Antibody Fv design against a Paenibacillus glycoside hydrolase family 95-like protein

The target was a glycoside hydrolase family 95-like protein from an unclassified Paenibacillus, or possibly one domain of it.

Target sequence: MLLQSHERDIHLLPALPGEWNEGSVKGLRARGGYTVNVSWANGLLEEATVTADFDGRSSVRYRGQTLDIDFTAGTSVTIGTAEEGLLRIRRGDAGTA

Starting Fv, with heavy (HC) and light (LC) chains each numbered sequentially: VH: QVQLQESGPGLVAPSQSLSITCTVSGFSLTKYEINWVRQPPGKGLEWLGMIVPEGARIYNSALKSRLSISKDNSKSQVFLKMNSLHTDDTARYYCARLSDTSKDYWGQGTTLTVSS VL: DIVLTQSPASLSASVGETVTITCRASGNLYRAVAWYQQKQGKSPQLLVYSASKLADGVPSRFSGSGSGTQYSLKINSLQPEDFGSYYCQHEYNNSTTFGGGTKLEIK

The predicted pose of the binder on its target:
Amino acid sequence: MLLQSHERDIHLLPALPGEWNEGSVKGLRARGGYTVNVSWANGLLEEATVTADFDGRSSVRYRGQTLDIDFTAGTSVTIGTAEEGLLRIRRGDAGTA
Amino acid sequence: QVQLQESGPGLVAPSQSLSITCTVSGFSLTKYEINWVRQPPGKGLEWLGMIVPEGARIYNSALKSRLSISKDNSKSQVFLKMNSLHTDDTARYYCARLSDTSKDYWGQGTTLTVSS
Amino acid sequence: DIVLTQSPASLSASVGETVTITCRASGNLYRAVAWYQQKQGKSPQLLVYSASKLADGVPSRFSGSGSGTQYSLKINSLQPEDFGSYYCQHEYNNSTTFGGGTKLEIK
């Protein structure tokens, strides 16, 4: 199970098979009009992009951490992990160089 | 060089709405998030929310029912709107590029007074 | 939401002393902690990021430490220009919170 959607939650990689050490999938659909792309490496979330078809708020969850995000129709967010596995929206400083 | 500058109405009556503009230069809003922070006179800093490069927003949960953040990438402007103002909303309002790298950038702030 | 408790709320110290300000959180901050200095009438200035890394131009007498739920800012050999207010700040899942602040006064 690479994506689970329940009661406005988007749960990333809730049941990643152990033999799937790395991979990606695009175009997963979540309840409420969201499109999710997700990639993983070393059995862990690498990056997810969530795009909303409609205005709304959604909670994106990964391994007990949650991001509460307000979307305007057509907007998106890119999510990864930071130091010590902190679930986090990708910072603009990732483009420093 | 990176700069941020806030501009707003200065004085607003209670129950009205606030609109503050953050104008940025030296970087693109398509690459960096912008945060809003306020500071009541003589008090501490309170984070209000942020808008990411891709347009999603995260708000302070205590204030989210009254807040709206938007932007215009082509004009290098970020907008903070707050409805139903109360005298407790009197504060200096900052926009900032907060980062987990060695340098942050803050505007000088603009003062909002909510008074009848 | 994560609650930050910053202590002490105010502190008086003499030039040359070493002071420590603490920031305790209600949950793990994953070392996503910054420290800011703010002088009266000025915007906050970053001192420390990622719990222990010094921001550009910050004197080495400043140092940050901590992990999990407890973090500290230490100022060695206090200088007259160090008076002002100090704030810890965390970003937990991009929900940002500042500590209540510490006012540092030079005796």
């Amino acid at each position: 199970m690479l994506l689970q959607s329940h009661e406005r939650d988007i749960h990333l990689l809730p049941a990643l098979p152990g033999e799937w050490n790395e991979g990606s999938v695009k175009g997963l659909r979540a309840r409420g009009g969201y499109t999710v792309n997700v990639s993983w490496a070393n059995g862990l979330l690498e990056e997810a992009t969530v795009t909303a078809d409609f205005d709304g708020r959604s909670s994106v969850r990964y391994r007990g951490q949650t991001l509460d995000i307000d979307f305007t129709a057509g907007t998106s967010v890119t999510i990864g992990t930071a130091e010590e596995g902190l679930l986090r929206i990708r910072r603009g400083d990732a483009g420093t160089a | 060089q990176v700069q941020l500058q806030e501009s707003g109405p200065g004085l607003v009556a209670p129950s009205q709405s606030l609109s503050i503009t953050c104008t940025v230069s030296g970087f693109s809003l398509t690459k960096y998030e912008i945060n809003w922070v306020r500071q009541p006179p003589g008090k501490g800093l309170e984070w209000l929310g942020m808008i990411v490069p891709e347009g999603a927003r995260i708000y302070n949960s205590a204030l989210k029912s009254r807040l709206s953040i938007s932007k215009d990438n082509s004009k290098s402007q970020v907008f903070l709107k707050m409805n139903s103002l109360h005298t407790d909303d009197t504060a200096r309002y900052y926009c900032a590029r907060l980062s987990d790298t060695s340098k942050d950038y803050w505007g000088q702030g603009t003062t909002l007074t909510v008074s009848s | 939401d994560i609650v930050l408790t910053q202590s002490p709320a105010s502190l008086s110290a003499s030039v040359g002393e070493t002071v420590t300000i603490t920031c305790r959180a209600s949950g793990n901050l994953y070392r996503a902690v910054a420290w800011y200095q703010q002088k009266q009438g000025k915007s906050p200035q970053l001192l420390v990021y990622s719990a222990s890394k010094l921001a550009d131009g910050v004197p080495s007498r400043f140092s940050g430490s901590g992990s999990g739920t407890q973090y500290s800012l230490k100022i060695n050999s206090l200088q007259p220009e160090d008076f002002g207010s100090y704030y810890c700040q965390h970003e937990y899942n991009n929900s940002t919170t500042f500590g209540g602040g510490t006012k540092l006064e030079i005796k």

All structures and outcomes described here were predicted by computation, and none was measured.

Round 1. The first replacement was HC isoleucine 58 to lysine, in CDR-H2, where the isoleucine had packed against target Ile89. (Binder residues always carry HC or LC; the rest are the target's.) The predicted effect on binding was strongly unfavorable, and the starting design remained the parent sequence. The lysine left Ile89 to lie against Asp68 and hydrogen-bond to its backbone. Trading a hydrophobic contact for a polar one was probably a poor exchange here.

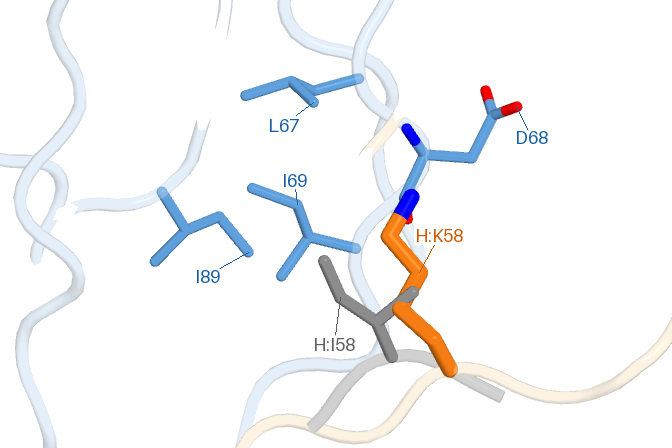
HC isoleucine 58 to lysine near Leu67, Asp68, Ile69 and Ile89, with the old side chain gray, the new one orange and target residues blue. Throughout, dashed lines are the polar contacts of just the one model drawn; a bond that most other predictions lack is treated as absent in the text.

Round 2. HC isoleucine 58 to phenylalanine changed the same partner of Ile89. In the model, this made the binder less sticky toward the target, and it was dropped. The ring still reached Ile89, but HC Val52 no longer did. Together with the larger loss for lysine, this suggested that the site preferred a hydrophobic side chain, ideally a compact one.

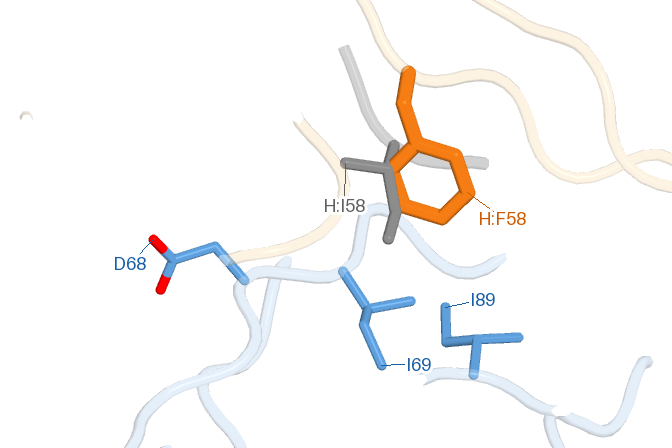
HC isoleucine 58 to phenylalanine, with target Asp68, Ile69 and Ile89.

Round 3. HC arginine 57 to leucine replaced a CDR-H2 residue that formed a salt bridge with Asp70 and hydrogen-bonded to the Asp70 backbone and to Thr72. Computationally, this binder bound less well than the parent sequence, which was kept. Leucine preserved only the backbone-to-backbone bond with Asp70. HC Lys64 took up a salt bridge to that aspartate, but apparently could not make up for the arginine's combination of charge and hydrogen bonding.

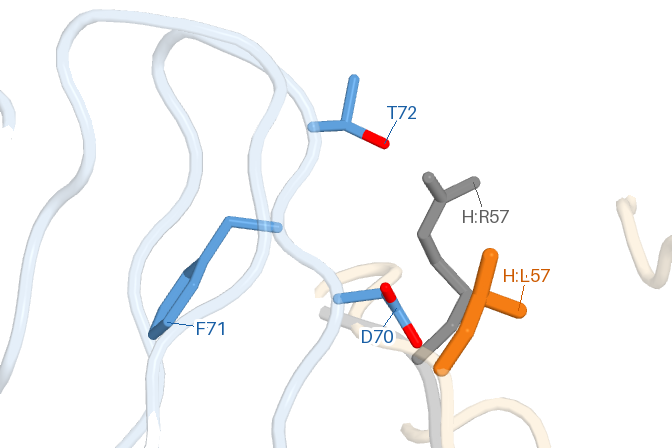
HC arginine 57 to leucine, with target Asp70, Phe71 and Thr72.

Round 4. LC asparagine 93 to leucine altered CDR-L3, where the asparagine rested on Leu67 and hydrogen-bonded to the backbone of Leu87. The replacement was predicted to make the Fv bind worse and was not kept. Leucine packed on Ile89 instead, with both earlier contacts gone. Even among hydrophobic side chains, an exposed strand backbone offers polar groups, and the amide was probably valuable for pairing with them.

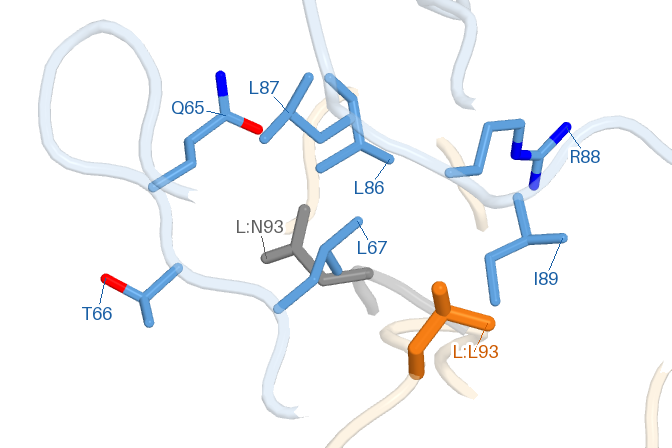
LC asparagine 93 to leucine, with target Gln65 to Leu67 and Leu86 to Ile89.

Round 5. HC valine 52 to proline changed another CDR-H2 residue that sat against Ile89. Its effect on binding was evaluated, and the computed call was unfavorable, so valine stayed. Proline only grazed Ile89, and CDR-H3 lost the backbone hydrogen bond from HC Leu98 to Arg91 and the packing of HC Asp100 on Arg88. The rigid ring likely fitted against Ile89 less well than the branched valine.

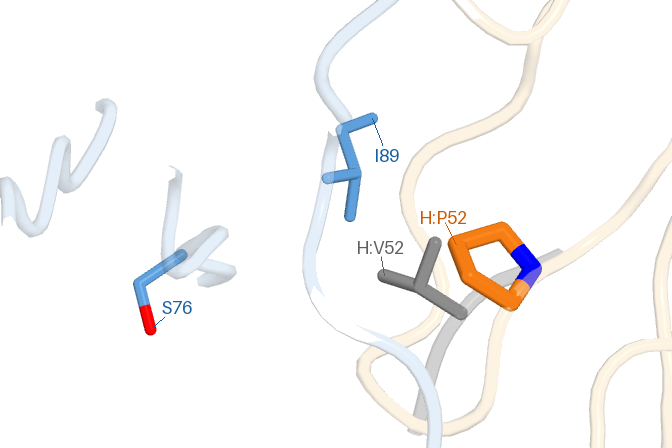
HC valine 52 to proline, with target Ser76 and Ile89.

Round 6. HC arginine 57 to phenylalanine returned to the residue that held Asp70 and Thr72. The modelled binder became less sticky, and the arginine was retained. The ring lay against Asp70 and the backbone pairing survived, but the salt bridge and the bond to Thr72 disappeared. As with leucine, a nonpolar group seemed a weak substitute for a positive charge beside a carboxylate.

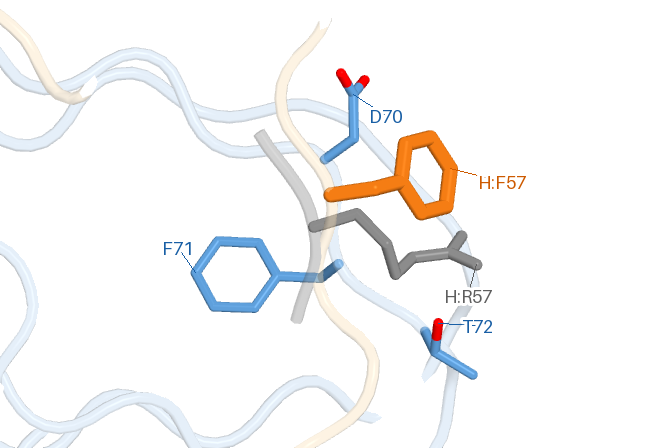
HC arginine 57 to phenylalanine, with target Asp70, Phe71 and Thr72.

Round 7. HC alanine 56 to threonine enlarged a CDR-H2 residue that touched Phe71. This variant was computed to bind less well than the parent sequence and was set aside. Threonine contacted Val77 rather than Phe71, while HC Val52 left Ile89 and HC Glu33 lost its salt bridge with Arg91. A side chain branched so near the backbone may have crowded the loop against the target.

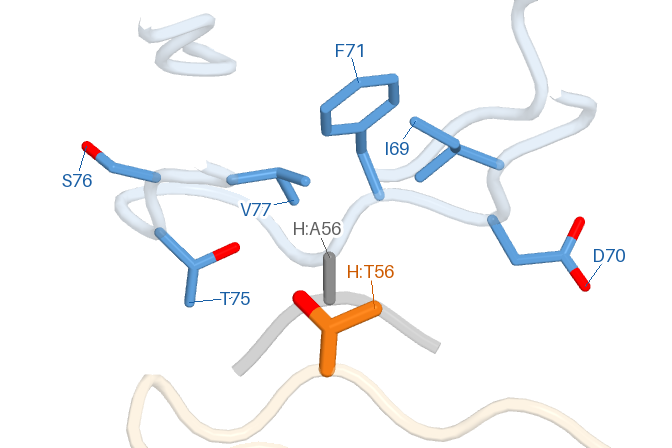
HC alanine 56 to threonine, with target Ile69 to Phe71 and Thr75 to Val77.

Round 8. HC arginine 57 to tyrosine again replaced the side chain bonded to Asp70 and Thr72. The prediction was much worse binding, and the parent sequence stood. Like phenylalanine, tyrosine kept the backbone pairing and packed on Asp70, and its hydroxyl recovered none of the lost bonds. The missing charge could account for all three losses at this position, though the contacts did not explain why tyrosine fared worst.

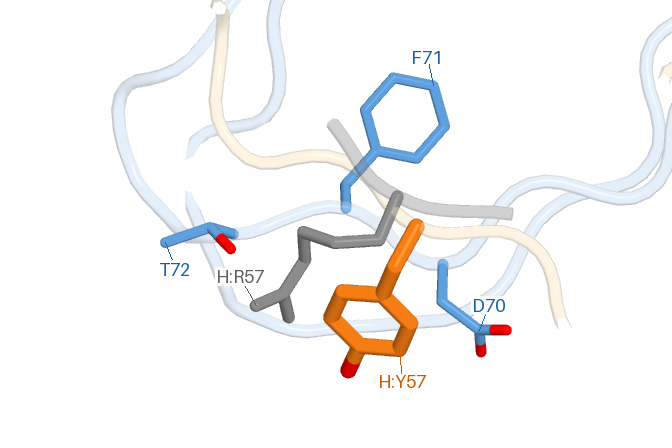
HC arginine 57 to tyrosine, with target Asp70, Phe71 and Thr72.

Round 9. HC glutamate 54 to tyrosine changed a CDR-H2 residue that packed on Ser76, paired with it backbone to backbone, and hydrogen-bonded to Thr78. The predicted effect on binding was strongly unfavorable, and the replacement was discarded. No reliable bound arrangement emerged, so there were no new contacts to interpret. Losing the carboxylate, adding a bulky ring, or both could have been responsible.

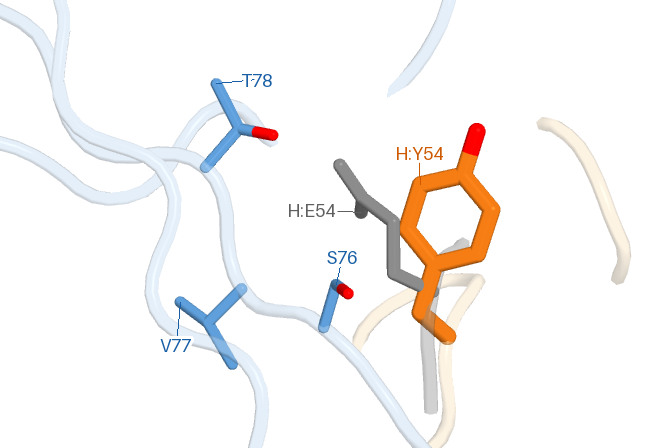
HC glutamate 54 to tyrosine, with target Ser76, Val77 and Thr78.

Round 10. HC tyrosine 32 to leucine altered a CDR-H1 residue that only brushed Asp93, Gly95 and Thr96. In the model the binder was about as sticky as before, and the parent sequence was unchanged. Leucine made no lasting contact, while HC Phe27 settled against Ala94 and Gly95. The tyrosine had probably contributed little. The HC Glu54–Thr78 and HC Ala56–Phe71 contacts also vanished, as in several weaker variants, so their loss alone did not signal a poorer design.

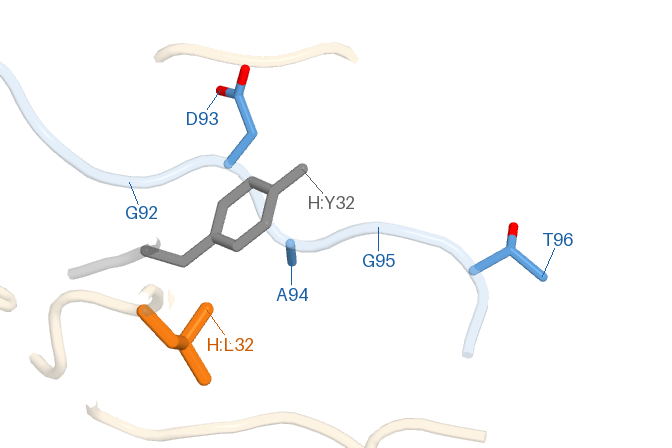
HC tyrosine 32 to leucine, with target Gly92 to Thr96.

Round 11. HC glutamate 54 to histidine revisited the partner of Ser76 and Thr78. Computationally, this binder bound far less well than the parent sequence, and glutamate stayed. Histidine made only glancing contact with Thr75 and Ser76, losing even the backbone pairing. A ring seemed unable to sit along this strand as the flexible, acidic side chain had.

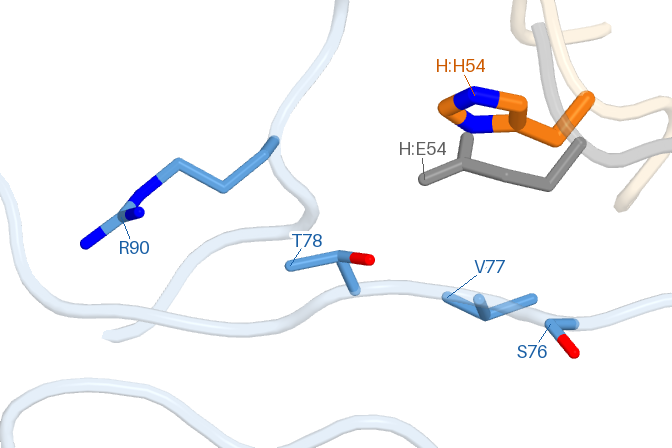
HC glutamate 54 to histidine, with target Ser76, Val77, Thr78 and Arg90.

Round 12. HC glutamate 54 to asparagine put a small amide at the same contact with Ser76 and Thr78. It was predicted to make binding much worse and was not carried forward. Asparagine hydrogen-bonded to the Ser76 backbone but not to Thr78, and the HC Glu33–Arg91 salt bridge was lost. Bulk alone therefore could not explain the results at this position, which more likely depended on glutamate's charge and reach.

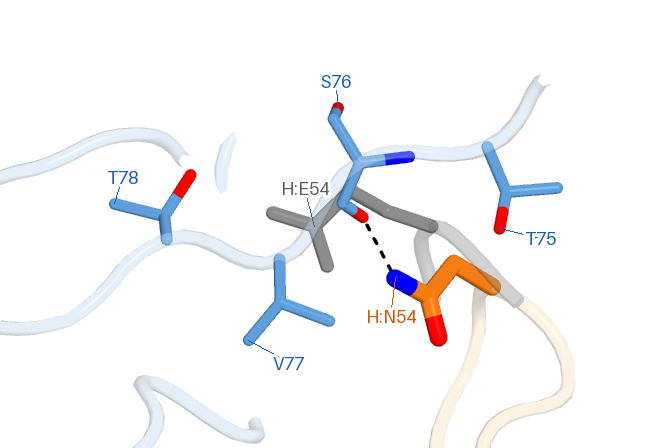
HC glutamate 54 to asparagine, with target Thr75 to Thr78.

Round 13. HC valine 52 to lysine replaced the short side chain resting on Ile89. The computed call on binding was strongly unfavorable, and the parent sequence was kept. The complex could not be modelled with confidence. A long, charged residue was plausibly hard to accommodate beside Ile89, which fitted the hint from proline that the site favored valine's compact, nonpolar shape.

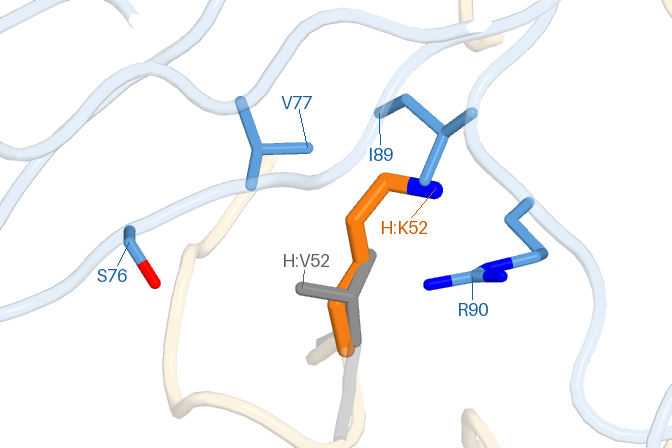
HC valine 52 to lysine, laid onto the parent's pose, with target Ser76, Val77, Ile89 and Arg90.

Round 14. LC asparagine 94 to leucine changed a CDR-L3 residue in faint contact with Leu67 and Arg91. The replacement left the modelled binder less sticky and was dropped. Leucine did pack on Leu67, but LC Arg31 lost its packing and salt bridge with Glu83. The local gain may have come with a small shift of the light chain that cost more elsewhere.

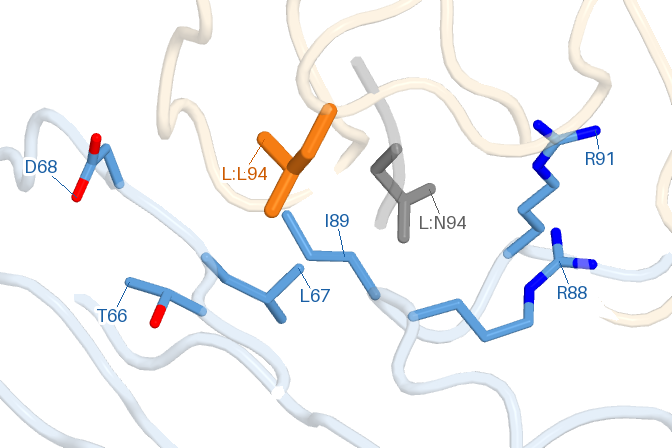
LC asparagine 94 to leucine, with target Thr66 to Asp68, Arg88, Ile89 and Arg91.

Round 15. HC tyrosine 59 to asparagine replaced a CDR-H2 ring that lay against Asp70. This binder was computed to bind comparably to the parent sequence, which stayed in place. Asparagine hydrogen-bonded to Asp70, and the rest of the interface was unchanged. One modest contact had apparently been exchanged for another of similar value.

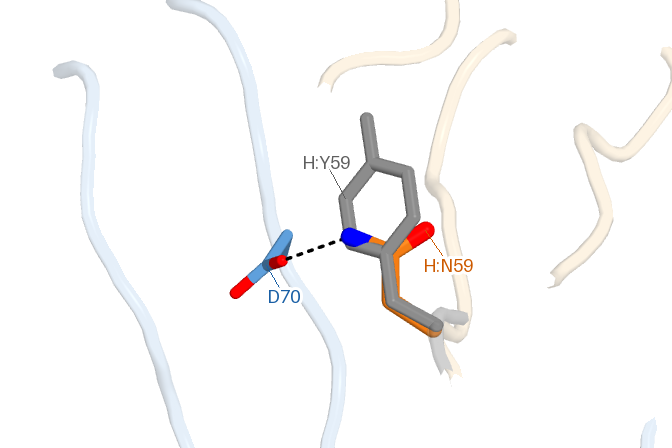
HC tyrosine 59 to asparagine, with target Asp70.

Round 16. HC alanine 56 to glycine removed the methyl group that touched Phe71. The Fv was predicted to bind better, and this variant became the new parent sequence. Glycine formed a backbone-to-backbone hydrogen bond with Ser76. HC Met50 and HC Pro53 packed on Arg91, HC Glu33 swapped its salt bridge with that residue for a backbone pairing, and HC Leu98 lost its bond to it. Given the loss with threonine, less bulk and more backbone freedom probably let CDR-H2 settle against the strand.

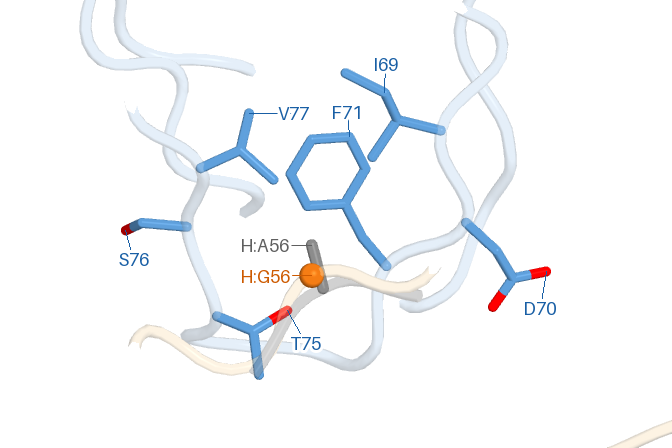
HC alanine 56 to glycine, with target Ile69 to Phe71 and Thr75 to Val77.

Round 17. LC glutamate 91 to aspartate shortened a CDR-L3 residue that, in the new parent sequence, formed salt bridges with Arg88 and Arg91 and packed on the latter. The predicted effect on binding was strongly unfavorable, so glutamate was retained. Aspartate kept all of those contacts, and the changes elsewhere were modest, including LC Arg31 no longer packing on Glu83. The contacts did not explain so large a loss, although the shorter reach may have strained the salt bridges.

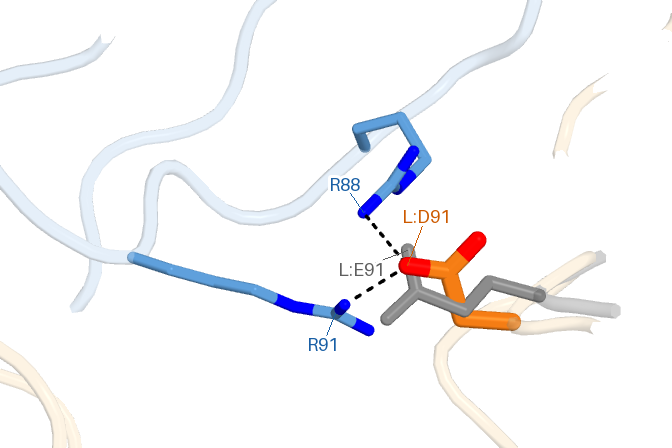
LC glutamate 91 to aspartate, with target Arg88 and Arg91.

Round 18. LC alanine 32 to leucine enlarged a CDR-L1 residue that scarcely reached Leu86. In the model this made the binder stickier, and it was carried forward alongside HC Gly56. The leucine had no persistent target contact. However, HC Glu54 gained a hydrogen bond to the Thr78 backbone and HC Ile58 packed on Ile69, while HC Val52 left Ile89 and LC Arg31 left Glu83. The benefit was presumably indirect, perhaps a change in how the Fv sat on the target.

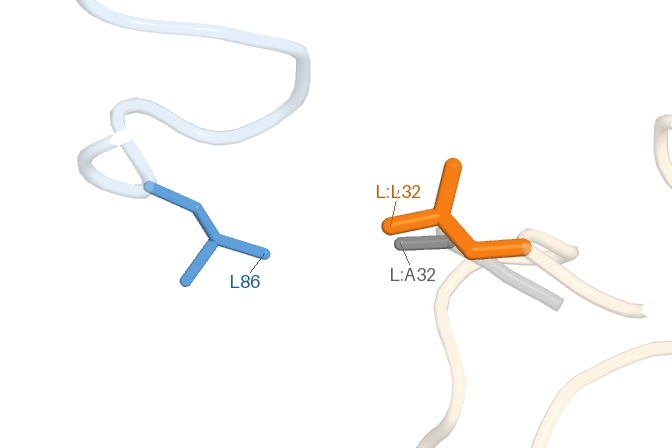
LC alanine 32 to leucine, with target Leu86.

The best design combined HC alanine 56 to glycine with LC alanine 32 to leucine. It was predicted to bind far better than the starting Fv, with a confidently modelled interface.

Final sequence: VH: QVQLQESGPGLVAPSQSLSITCTVSGFSLTKYEINWVRQPPGKGLEWLGMIVPEGGRIYNSALKSRLSISKDNSKSQVFLKMNSLHTDDTARYYCARLSDTSKDYWGQGTTLTVSS VL: DIVLTQSPASLSASVGETVTITCRASGNLYRLVAWYQQKQGKSPQLLVYSASKLADGVPSRFSGSGSGTQYSLKINSLQPEDFGSYYCQHEYNNSTTFGGGTKLEIK

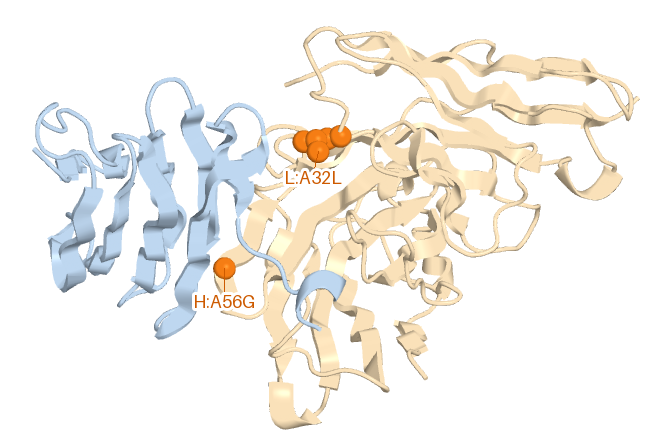
The whole final complex, with the target pale blue, the binder pale orange and the side chains that differ from the start shown as orange spheres.

The predictions favored a binder whose CDR-H2 paired its backbone with the target's strands at Asp70 and Ser76. This worked best with glycine at HC 56, arginine at HC 57 facing Asp70, and glutamate at HC 54, which in the final model held Thr78 and formed a salt bridge with Arg90. Ile69 and Ile89 suited a branched aliphatic partner, HC Ile58, and valine was preferred at nearby HC 52 in the rounds that tested it.

The target's Arg88 and Arg91 were met by acidic side chains, with LC Glu91 bridging both and HC Asp100 engaging Arg88. In CDR-L3 the predictions favored asparagine over leucine at LC 93 and LC 94, which ended up hydrogen-bonded to the target backbone at Thr66 and at Leu87 and Ile89, respectively. Leucine was favored over alanine at LC 32 despite making no direct contact, while HC 32 and HC 59 each tolerated the one replacement tried.

The changes to avoid, on these predictions, were lysine or rings in the hydrophobic positions beside Ile89, neutral residues at HC 54 or HC 57, added bulk at HC 56, and a shorter acid at LC 91.